# Tuning a helical minibinder against a bacterial AMP-binding enzyme domain

The surface this binder covers is a patch of loops, strands and a short stretch of helix, where aromatic side chains sit among charged ones and backbone groups. It belongs to a bacterial AMP-binding enzyme C-terminal domain-containing protein. The binder has 86 residues in three helices.

Target sequence: MKSFKRTGGENIYPAELEELLVGVPGLAEAVVIGRPDNTWGEVPLVVAVRQAESSTTDEDVLAVFVDRVARFKRPKAVTWVGALPRTAMGKVQKHVLRDDLA

Starting binder: QAASRNRFFEENGVMFRHLNRVASESAAILRELGLSSELLRELARALAEFLRARDALLRGEPGSDDRFEDAAPRLVESYRAVRAAQ

Modelled complex:
């Protein structure tokens, strides 16, 4: 089944990347945001909260996407934070992350 | 639920807008300046391969993801080398 059929060619969908991170050992939570890139214009970045006492590495997280996501769509890096910023309703504030990590 | 239609990457298309702009500007440079230098000849080769790789990607051809991954940086690097030489 083909899932990439419109919208100016291949789009990178953060929600699809985030779904692959659900249940990954050592991650308390994670989201995917766009980060500016000199070559690609923008690339995906994982922003993750580590489970207490976890030794999970950047490489462990990035390996989740190998053989599941085309190389150019894969997150290029992982940034570890103490907590994800959220609204009172519990929604992650990705714009705050982009501003903080810019 | 408009989340998929309004997703940052889908709605903005930053990667593809960026690459398509570089391709368009590269084509314009080549129309104006031709193939008189090695930098321009490499730009022409990189542009031609990028356009073929992009078409293959849009068609879903086998191996097109890797081809596109290789072609896009080559185009951008060559474009920048030409711009820096001006």
């Amino acid at each position: 089944m083909k899932s990439f059929k419109r919208t100016g060619g291949e789009n990178i969908y953060p929600a699809e990347l985030e779904e692959l991170l659900v249940g990954v050992p050592g991650l308390a939570e994670a989201v995917v945001i766009g980060r500016p890139d000199n070559t690609w214009g923008e690339v995906p970045l994982v922003v993750a909260v580590r489970q207490a006492e976890s030794s999970t590495t950047d490489e462990d997280v990035l390996a989740v996407f190998v053989d599941r996501v085309a190389r150019f769509k894969r997150p290029k890096a992982v940034t570890w934070v103490g907590a994800l910023p959220r609204t009172a309703m519990g929604k992650v504030q990705k714009h705050v992350l982009r501003d903080d990590l810019a | 639920q408009a989340a998929s239609r309004n997703r940052f990457f889908e709605e903005n298309g930053v990667m593809f807008r960026h690459l398509n702009r570089v391709a368009s500007e590269s084509a314009a440079i080549l129309r104006e300046l031709g193939l008189s230098s090695e930098l321009l000849r490499e730009l022409a080769r990189a542009l031609a391969e990028f356009l073929r790789a992009r078409d293959a990607l849009l068609r879903g051809e086998p191996g097109s993801d890797d081809r596109f991954e290789d072609a896009a940086p080559r185009l951008v690097e060559s474009y920048r080398a030409v711009r820096a030489a001006q």

All the structures and changes in binding here are computed, and none is measured. Each trial makes one or two swaps in the parent sequence, meaning the best binder so far, and is compared with it.

## The ends of the binding helices

Trial 1 pairs R5E with R80N, and according to the prediction the variant binds no differently from the parent sequence. Binder Arg5 has no steady partner, whereas Glu5 forms a salt bridge with target Arg98. On helix 3, the shorter Asn80 gives up the packing and backbone hydrogen bond that Arg80 makes with target Asn38. Gain and loss may cancel, or both may matter little. Neither swap is kept.

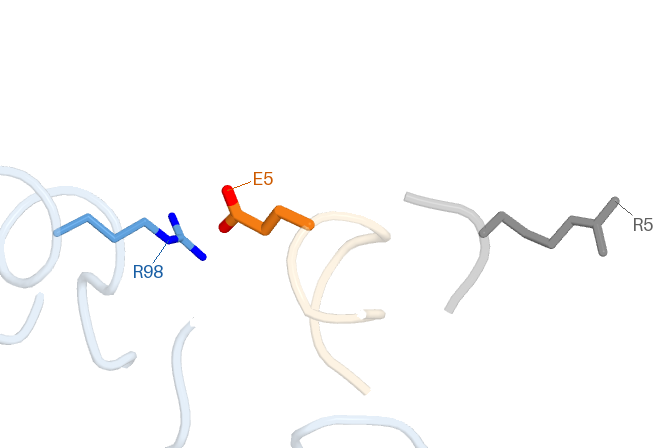
R5E near target Arg98, with the old binder laid onto the new pose, the old side chain in gray, the new one in orange and target residues in blue. These views use one predicted model apiece and draw its polar contacts as dashes; the text counts only contacts that most of the models share.

Trial 2 makes F8Y and E69L, and the predicted grip on the target loosens. Binder Phe8 rests on target Gly34 and Glu42, but Tyr8, with its added hydroxyl, finds no lasting contact. Leu69 still lies against target Trp40, Arg71 and Phe72, yet cannot make Glu69's hydrogen bond to the Phe72 backbone. The binder also shifts, breaking its Asp70 salt bridge to target Arg71. Either swap could be responsible, and both are dropped.

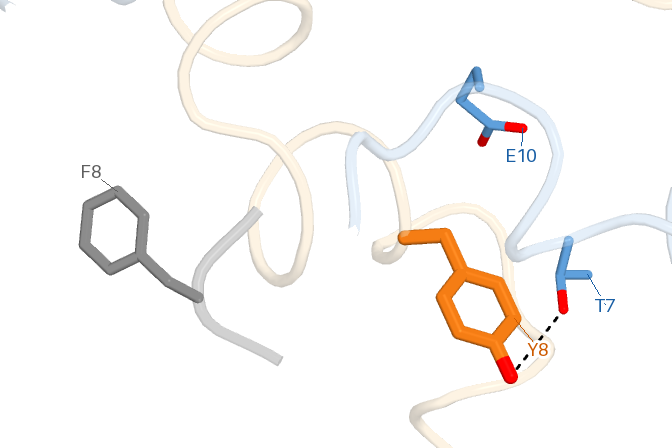
F8Y with target Thr7 and Glu10, the old binder laid onto the new pose.

## Around the target's Trp40 and Arg71

Trial 3 is A72V alone, and predicted binding strength is higher than for the parent sequence. Binder position 72, on helix 3, touches target Trp40 before and after. Valine's extra methyl groups plausibly cover more of the indole ring without needing any polar partner. The pose adjusts too: binder Phe16 reaches target Phe72 and binder Asp65 hydrogen-bonds to the target's Arg71 backbone, while the Asp70 salt bridge is lost. The benefit may therefore extend beyond the local packing. A72V joins the parent sequence.

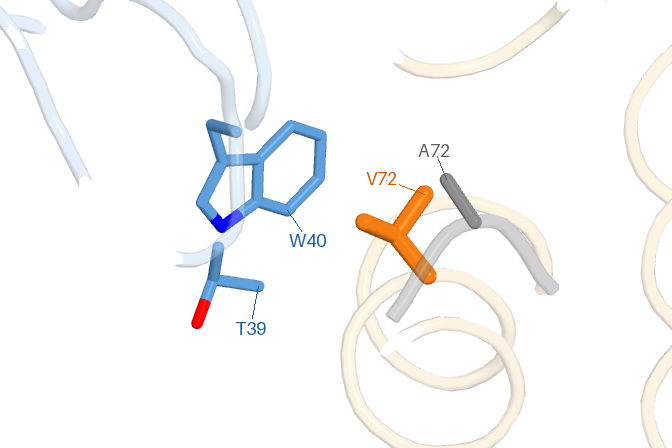
A72V beside target Thr39 and Trp40.

Trial 4 combines E10H and R80Q, which are predicted to leave the stability of the complex unchanged. Binder Glu10 has no steady contact, and His10 only grazes target Asn11. Gln80 brushes target Asn38 without Arg80's hydrogen bond, and binder Asp70 regains target Arg71. Arg80 has again been removed at no net predicted cost, which suggests its bond is a minor one. The parent sequence stands.

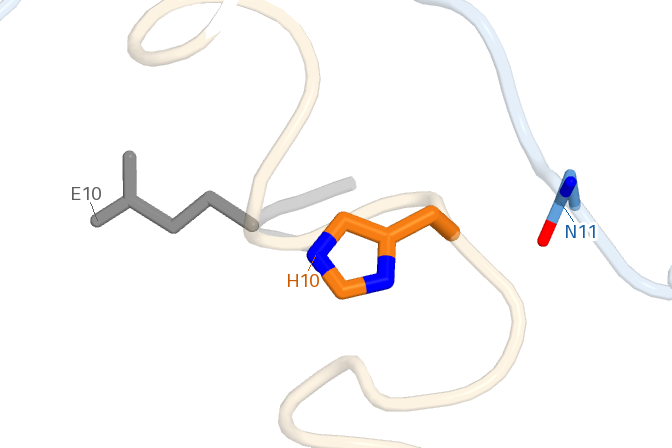
E10H next to target Asn11, the old binder laid onto the new pose.

Trial 5 brings A48V and E69A, and with these made, binding is expected to be better. Binder position 48, on helix 2, makes no steady target contact with either residue. Glu69 lies against target Trp40 and Arg71 and forms a salt bridge with target Lys76, whereas Ala69 keeps only Arg71. As the pose moves, binder Asp70 pairs with target Arg71 again and binder Leu57 meets target Glu10.

Removing a carboxylate from beside an aromatic ring may be worth more than its salt bridge, and alanine favors a helix. Val48 could also act through the binder's own fold, so the credit cannot be divided. Both swaps are carried forward.

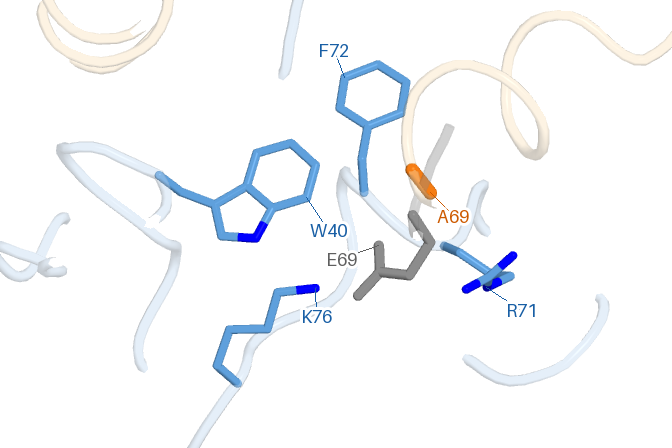
E69A among target Trp40, Arg71, Phe72 and Lys76.

Trial 6 makes A69E and V72A, and the variant is expected to come out far behind the parent sequence. Binder Ala69 and Val72 sit on target Arg71 and Trp40 respectively, and once they are replaced no reliable pose emerges. This fits a preference for nonpolar side chains here. However, the starting binder docks with these same two residues and differs only at position 48, so the contacts do not explain the size of the drop. The variant is discarded.

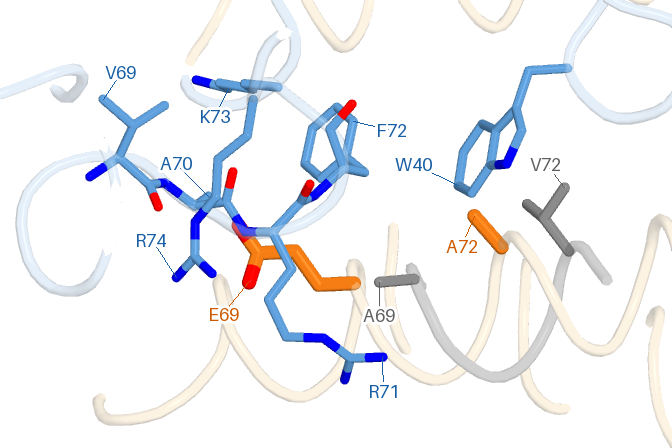
A69E and V72A, laid onto the earlier design's pose, with target Trp40 and the stretch from Val69 to Arg74.

Trial 7 is M15L, and the prediction has it binding worse than the parent sequence. Binder Met15, on helix 1, spans target Trp40 and Phe72, while Leu15 reaches only Trp40. Binder Ala69 also slips off target Arg71. Both residues are hydrophobic, so shape is the likely difference: a flexible, unbranched methionine can fit between rings where a branched leucine may not. Met15 stays.

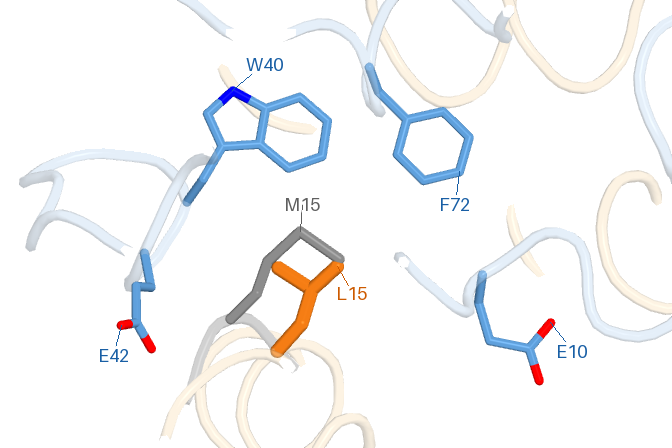
M15L with target Glu10, Trp40, Glu42 and Phe72.

Trial 8 pairs E11Y with H18K, and the modelled grip loosens sharply. Binder Glu11 has no steady contact, whereas Tyr11 lies against target Ile12, Pro14, Glu42 and Pro44, with a backbone hydrogen bond to Glu42. Meanwhile, binder His18 packs against target Trp40 and Gly41 and hydrogen-bonds to the Thr39 backbone, and Lys18 trades all that for a bond to the backbone of target Asn38. Losing the histidine's fit may outweigh the tyrosine's new contacts, or the tyrosine may push the helix out of place. Neither is retained.

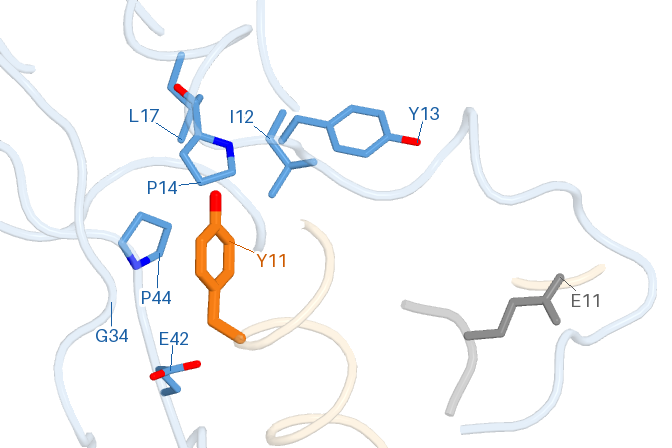
E11Y among target Ile12, Tyr13, Pro14, Leu17, Gly34, Glu42 and Pro44, the old binder laid onto the new pose.

Trial 9 makes A69Y and V72F, and computed binding strength seems level with the parent sequence. Binder Tyr69 touches target Trp40 and Phe72 as well as Ala69's partner, Arg71. The binder's new Phe72 lies on target Trp40, as valine does. Elsewhere the shifted binder loses its Asp70 salt bridge and its Leu57 contact with target Glu10. There is apparently room for rings here, though what they add may be offset by those losses. The parent sequence keeps Ala69 and Val72.

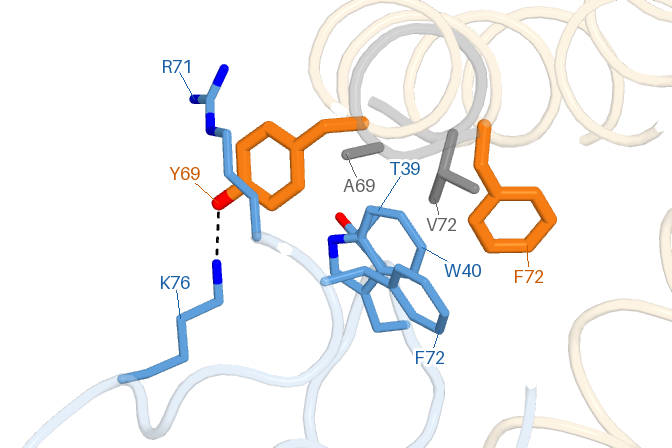
A69Y and V72F with target Thr39, Trp40, Arg71, Phe72 and Lys76.

## Helix 1 at the target's Pro14 and Lys73

Trial 10 combines F8L and N12Y, and the predicted outcome is a more stable complex. Binder Phe8 lies on target Gly34, Glu42 and Pro44, while Leu8 moves over to target Phe72. Binder Asn12 has no steady partner, but Tyr12 packs against target Tyr13, Pro14 and Lys73 and hydrogen-bonds to the Lys73 backbone. In the new pose, binder Glu11 also reaches target Pro14.

Tyrosine suits such a spot in principle, offering a flat face to a proline ring and a hydroxyl to the backbone. The smaller Leu8 may make room for it, though this trial cannot separate the two. Both enter the parent sequence.

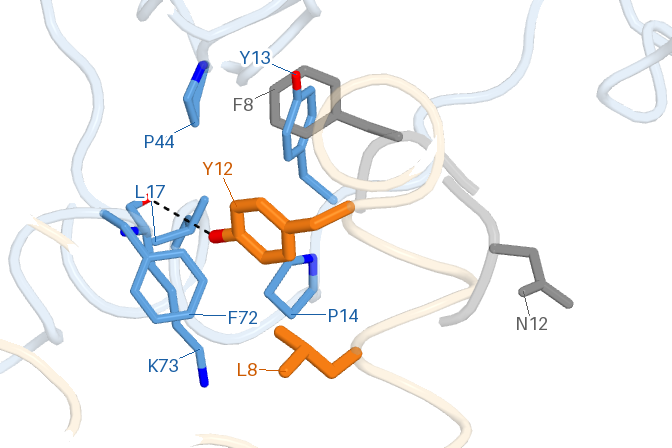
F8L and N12Y with target Tyr13, Pro14, Leu17, Pro44, Phe72 and Lys73, the old binder laid onto the new pose.

## Helix 3 along the target's Ala70 to Phe72

Trial 11 brings D65I and A69W, and with these made, predicted binding is much poorer. In the parent sequence, binder Asp65 touches target Ala70 and binder Ala69 touches target Arg71. The variant cannot be placed with confidence, so there are no new contacts to read. Tyrosine is tolerated at 69 in trial 9, which casts some suspicion on Ile65, but tryptophan is larger still. Both swaps are dropped.

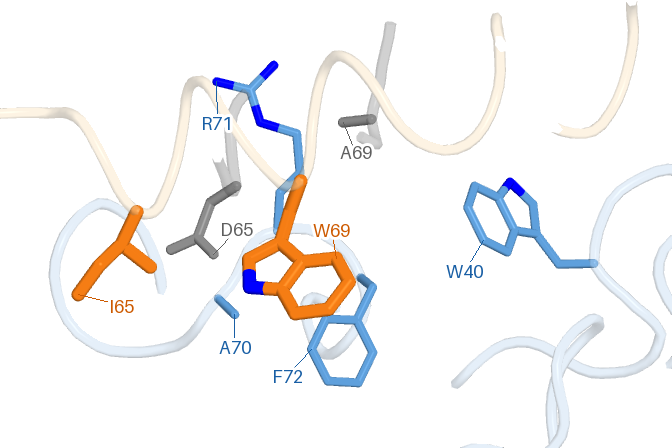
A69W and D65I with target Trp40, Ala70, Arg71 and Phe72.

Trial 12 makes F68K and R80Q, and the variant should finish far behind the parent sequence in predicted binding. Binder Phe68 bridges target Trp40 and Phe72, binder Arg80 holds target Asn38, and without them the model finds no dependable pose. R80Q is part of a neutral pair in trial 4, so F68K is the likelier cause. It would replace a ring between two aromatics with a positive charge, close to target Arg71. The parent sequence is unchanged.

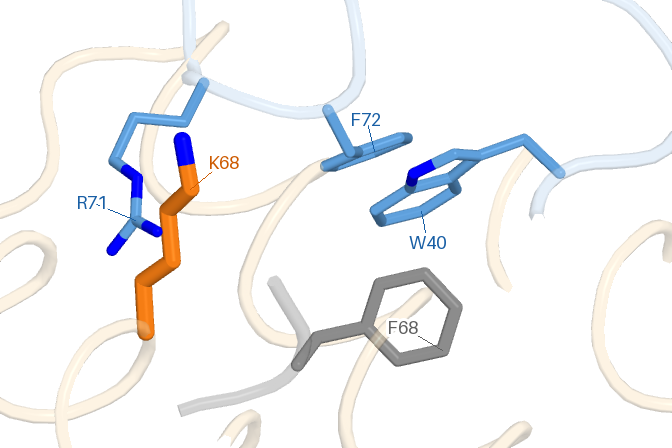
F68K, laid onto the earlier design's pose, with target Trp40, Arg71 and Phe72.

## The contact face of helix 1

Trial 13 pairs L8W with M15Y, and according to the prediction the variant binds far worse. Binder Trp8 lands on target Ile12 instead of Leu8's partner, Phe72. Tyr15 keeps Met15's contact with target Trp40 and adds Glu42. The binder shifts, however, so its Glu11 and Tyr12 leave target Pro14, and Tyr12 loses its backbone hydrogen bond. The added bulk seems to lever helix 1 out of its seat. Neither swap is kept.

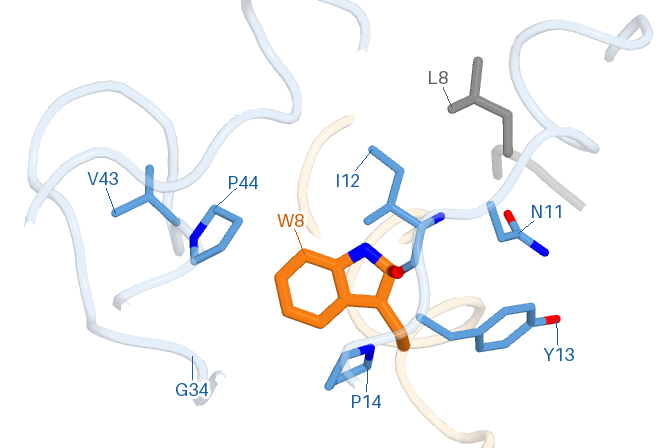
L8W with target Asn11, Ile12, Tyr13, Pro14, Gly34, Val43 and Pro44, the old binder laid onto the new pose.

Trial 14 makes E11A and Y12N, and the computed grip slackens. Binder Glu11 lies along target Ile12, Tyr13 and Pro14, whereas Ala11 only skims target Asn11. Binder Asn12 hydrogen-bonds to that same asparagine, but gives up Tyr12's hold on target Tyr13, Pro14 and Lys73. Binder Leu8 comes off target Phe72 too, which suggests its position depends on its neighbors. New contacts with target Glu10 do not appear to compensate, and the variant is set aside.

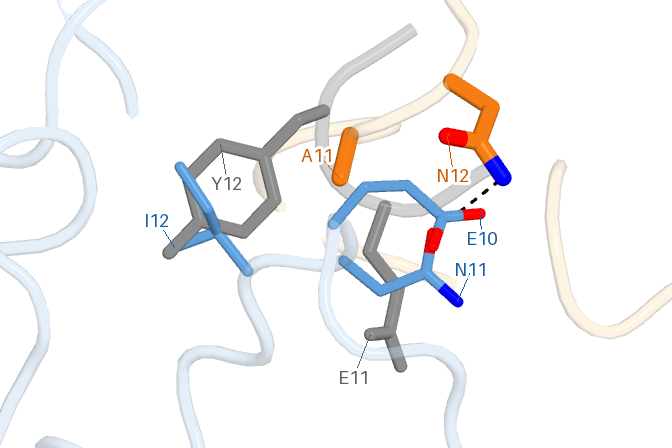
Y12N and E11A with target Glu10, Asn11 and Ile12, the old binder laid onto the new pose.

Trial 15 combines E10R and Y12S, and modelled binding strength is lower than for the parent sequence. Binder Glu10 hardly touches target Ile12, and Arg10 has no steady contact. Ser12 has a hydroxyl but lacks tyrosine's ring and reach, so it merely brushes target Glu10, Asn11 and Ile12. Binder Leu8 again leaves target Phe72. Losing Tyr12 is the swap this trial has in common with the previous one, making it the probable cause in both. The parent sequence stays as it is.

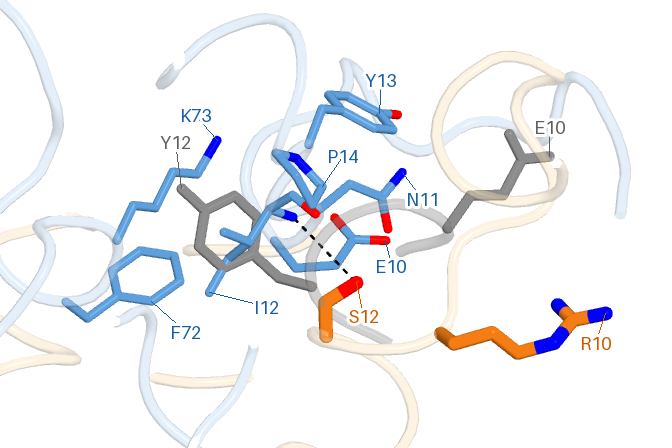
Y12S and E10R with the target's stretch from Glu10 to Pro14, plus Phe72 and Lys73.

## Both helices around the target's aromatic pair

Trial 16 is D65L alone, and it is predicted to destabilize the complex severely. Binder Asp65 only rests against target Ala70, yet with leucine there no trustworthy pose remains. That modest contact does not explain so large an effect. A small acidic residue may suit the neighborhood of target Arg71, or help shape this end of helix 3. The result also suggests that D65I could account for trial 11 by itself. Asp65 stays.

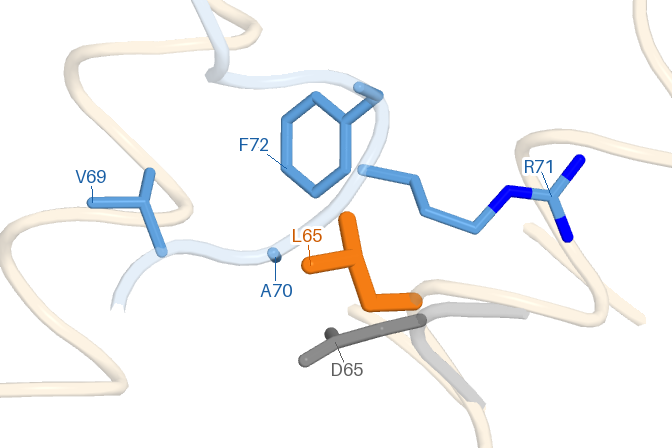
D65L, laid onto the earlier design's pose, with target Val69, Ala70, Arg71 and Phe72.

Trial 17 brings E11K and L19I, and with these made, binding is expected to be far poorer. Binder Glu11's packing on target Ile12, Tyr13 and Pro14 gives way to a lysine near target Arg98, where like charges would repel. Binder Ile19 touches target Trp40 just as Leu19 does. As the pose shifts, binder Leu8 loses target Phe72 and binder Tyr12 loses target Lys73. The charge reversal is the more obvious suspect, though isoleucine's different branching may contribute. Both are dropped.

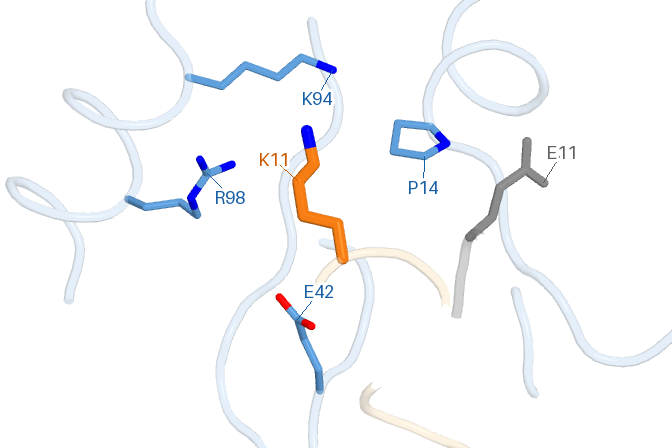
E11K with target Pro14, Glu42, Lys94 and Arg98, the old binder laid onto the new pose.

Trial 18 makes F16L and D65V, and the variant is expected to trail the parent sequence by a wide margin. Binder Phe16 sits on target Phe72 and binder Asp65 on target Ala70, but the variant has no convincing docked arrangement. Valine now joins isoleucine and leucine as hydrophobic replacements at 65 that coincide with a lost pose. That leaves the separate cost of F16L unknown. The variant is discarded.

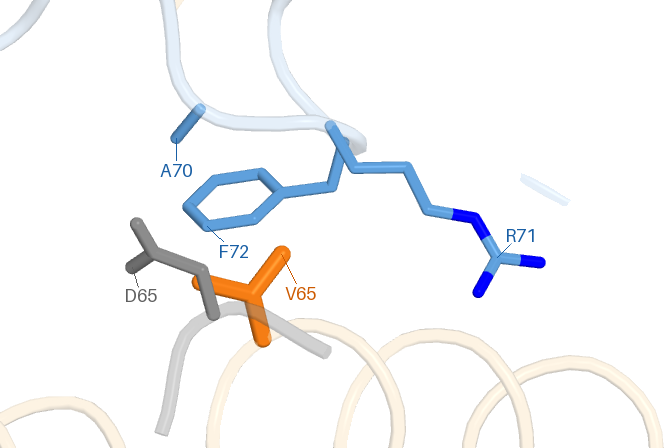
D65V with target Ala70, Arg71 and Phe72.

Trial 19 pairs L8Q with L19F, and the prediction has it binding far worse than the parent sequence. Polar Gln8 only skims target Phe72 and Lys73, where binder Leu8 packs on Phe72. Binder Phe19 keeps Leu19's contact with target Trp40, but binder Phe68 loses its own, even though the overall pose holds. The larger residue at 19 may crowd Phe68 aside, so the packing could suffer at both target rings. Neither swap is kept.

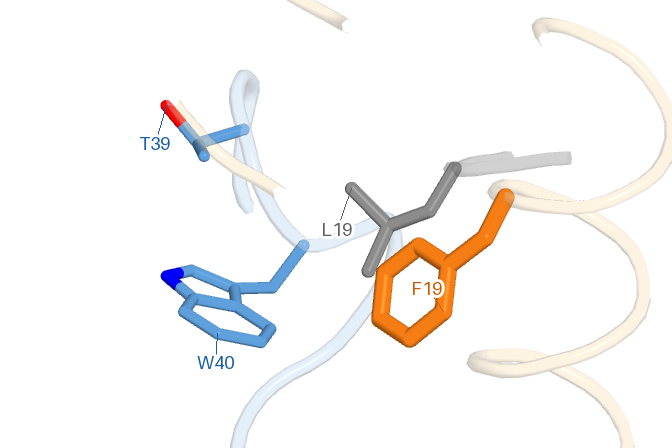
L19F beside target Thr39 and Trp40.

## What this target wants from a binder

The best design is the one from trial 10, carrying F8L, N12Y, A48V, E69A and A72V. Its interface is modelled with confidence, and its predicted binding is far better than that of the starting binder.

Final binder: QAASRNRLFEEYGVMFRHLNRVASESAAILRELGLSSELLRELARALVEFLRARDALLRGEPGSDDRFADAVPRLVESYRAVRAAQ

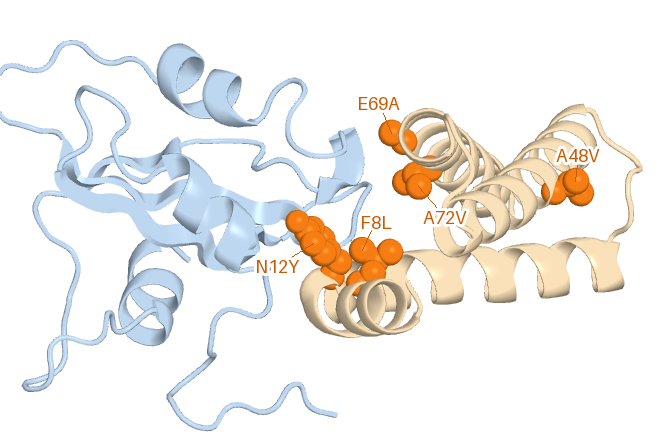
The whole final complex, with the target in pale blue, the binder in pale orange and the side chains that differ from the start as orange spheres.

The predictions favor close, mostly nonpolar packing around the target's Trp40 and Phe72. Binder Met15, Leu19 and Val72 cover the tryptophan, Leu8, Phe16 and Leu57 meet the phenylalanine, and Phe68 bridges the two. Single swaps support valine over alanine at 72 and methionine over leucine at 15. Evidence for the other positions comes from paired swaps or from contacts alone.

Around that center, the models favor binder rings that both pack and hydrogen-bond to target backbone: Tyr12 at the target's Pro14 and Lys73, and His18 at its Thr39 and Trp40. They also favor an acidic rim, with binder Asp65 on target Ala70, Asp66 and Asp70 paired with target Arg71, and Glu11 along target Ile12 to Pro14. Alanine is enough at binder position 69, and Arg80 looks replaceable.

The clearest thing to avoid, by these predictions, is an aliphatic residue in place of binder Asp65. Less certainly, they disfavor lysine at binder positions 11, 18 or 68, a small polar residue at 12, and large rings or polar groups at 8. Extra contacts alone are a poor guide, since bulkier side chains often come with a shifted pose that loses contacts elsewhere.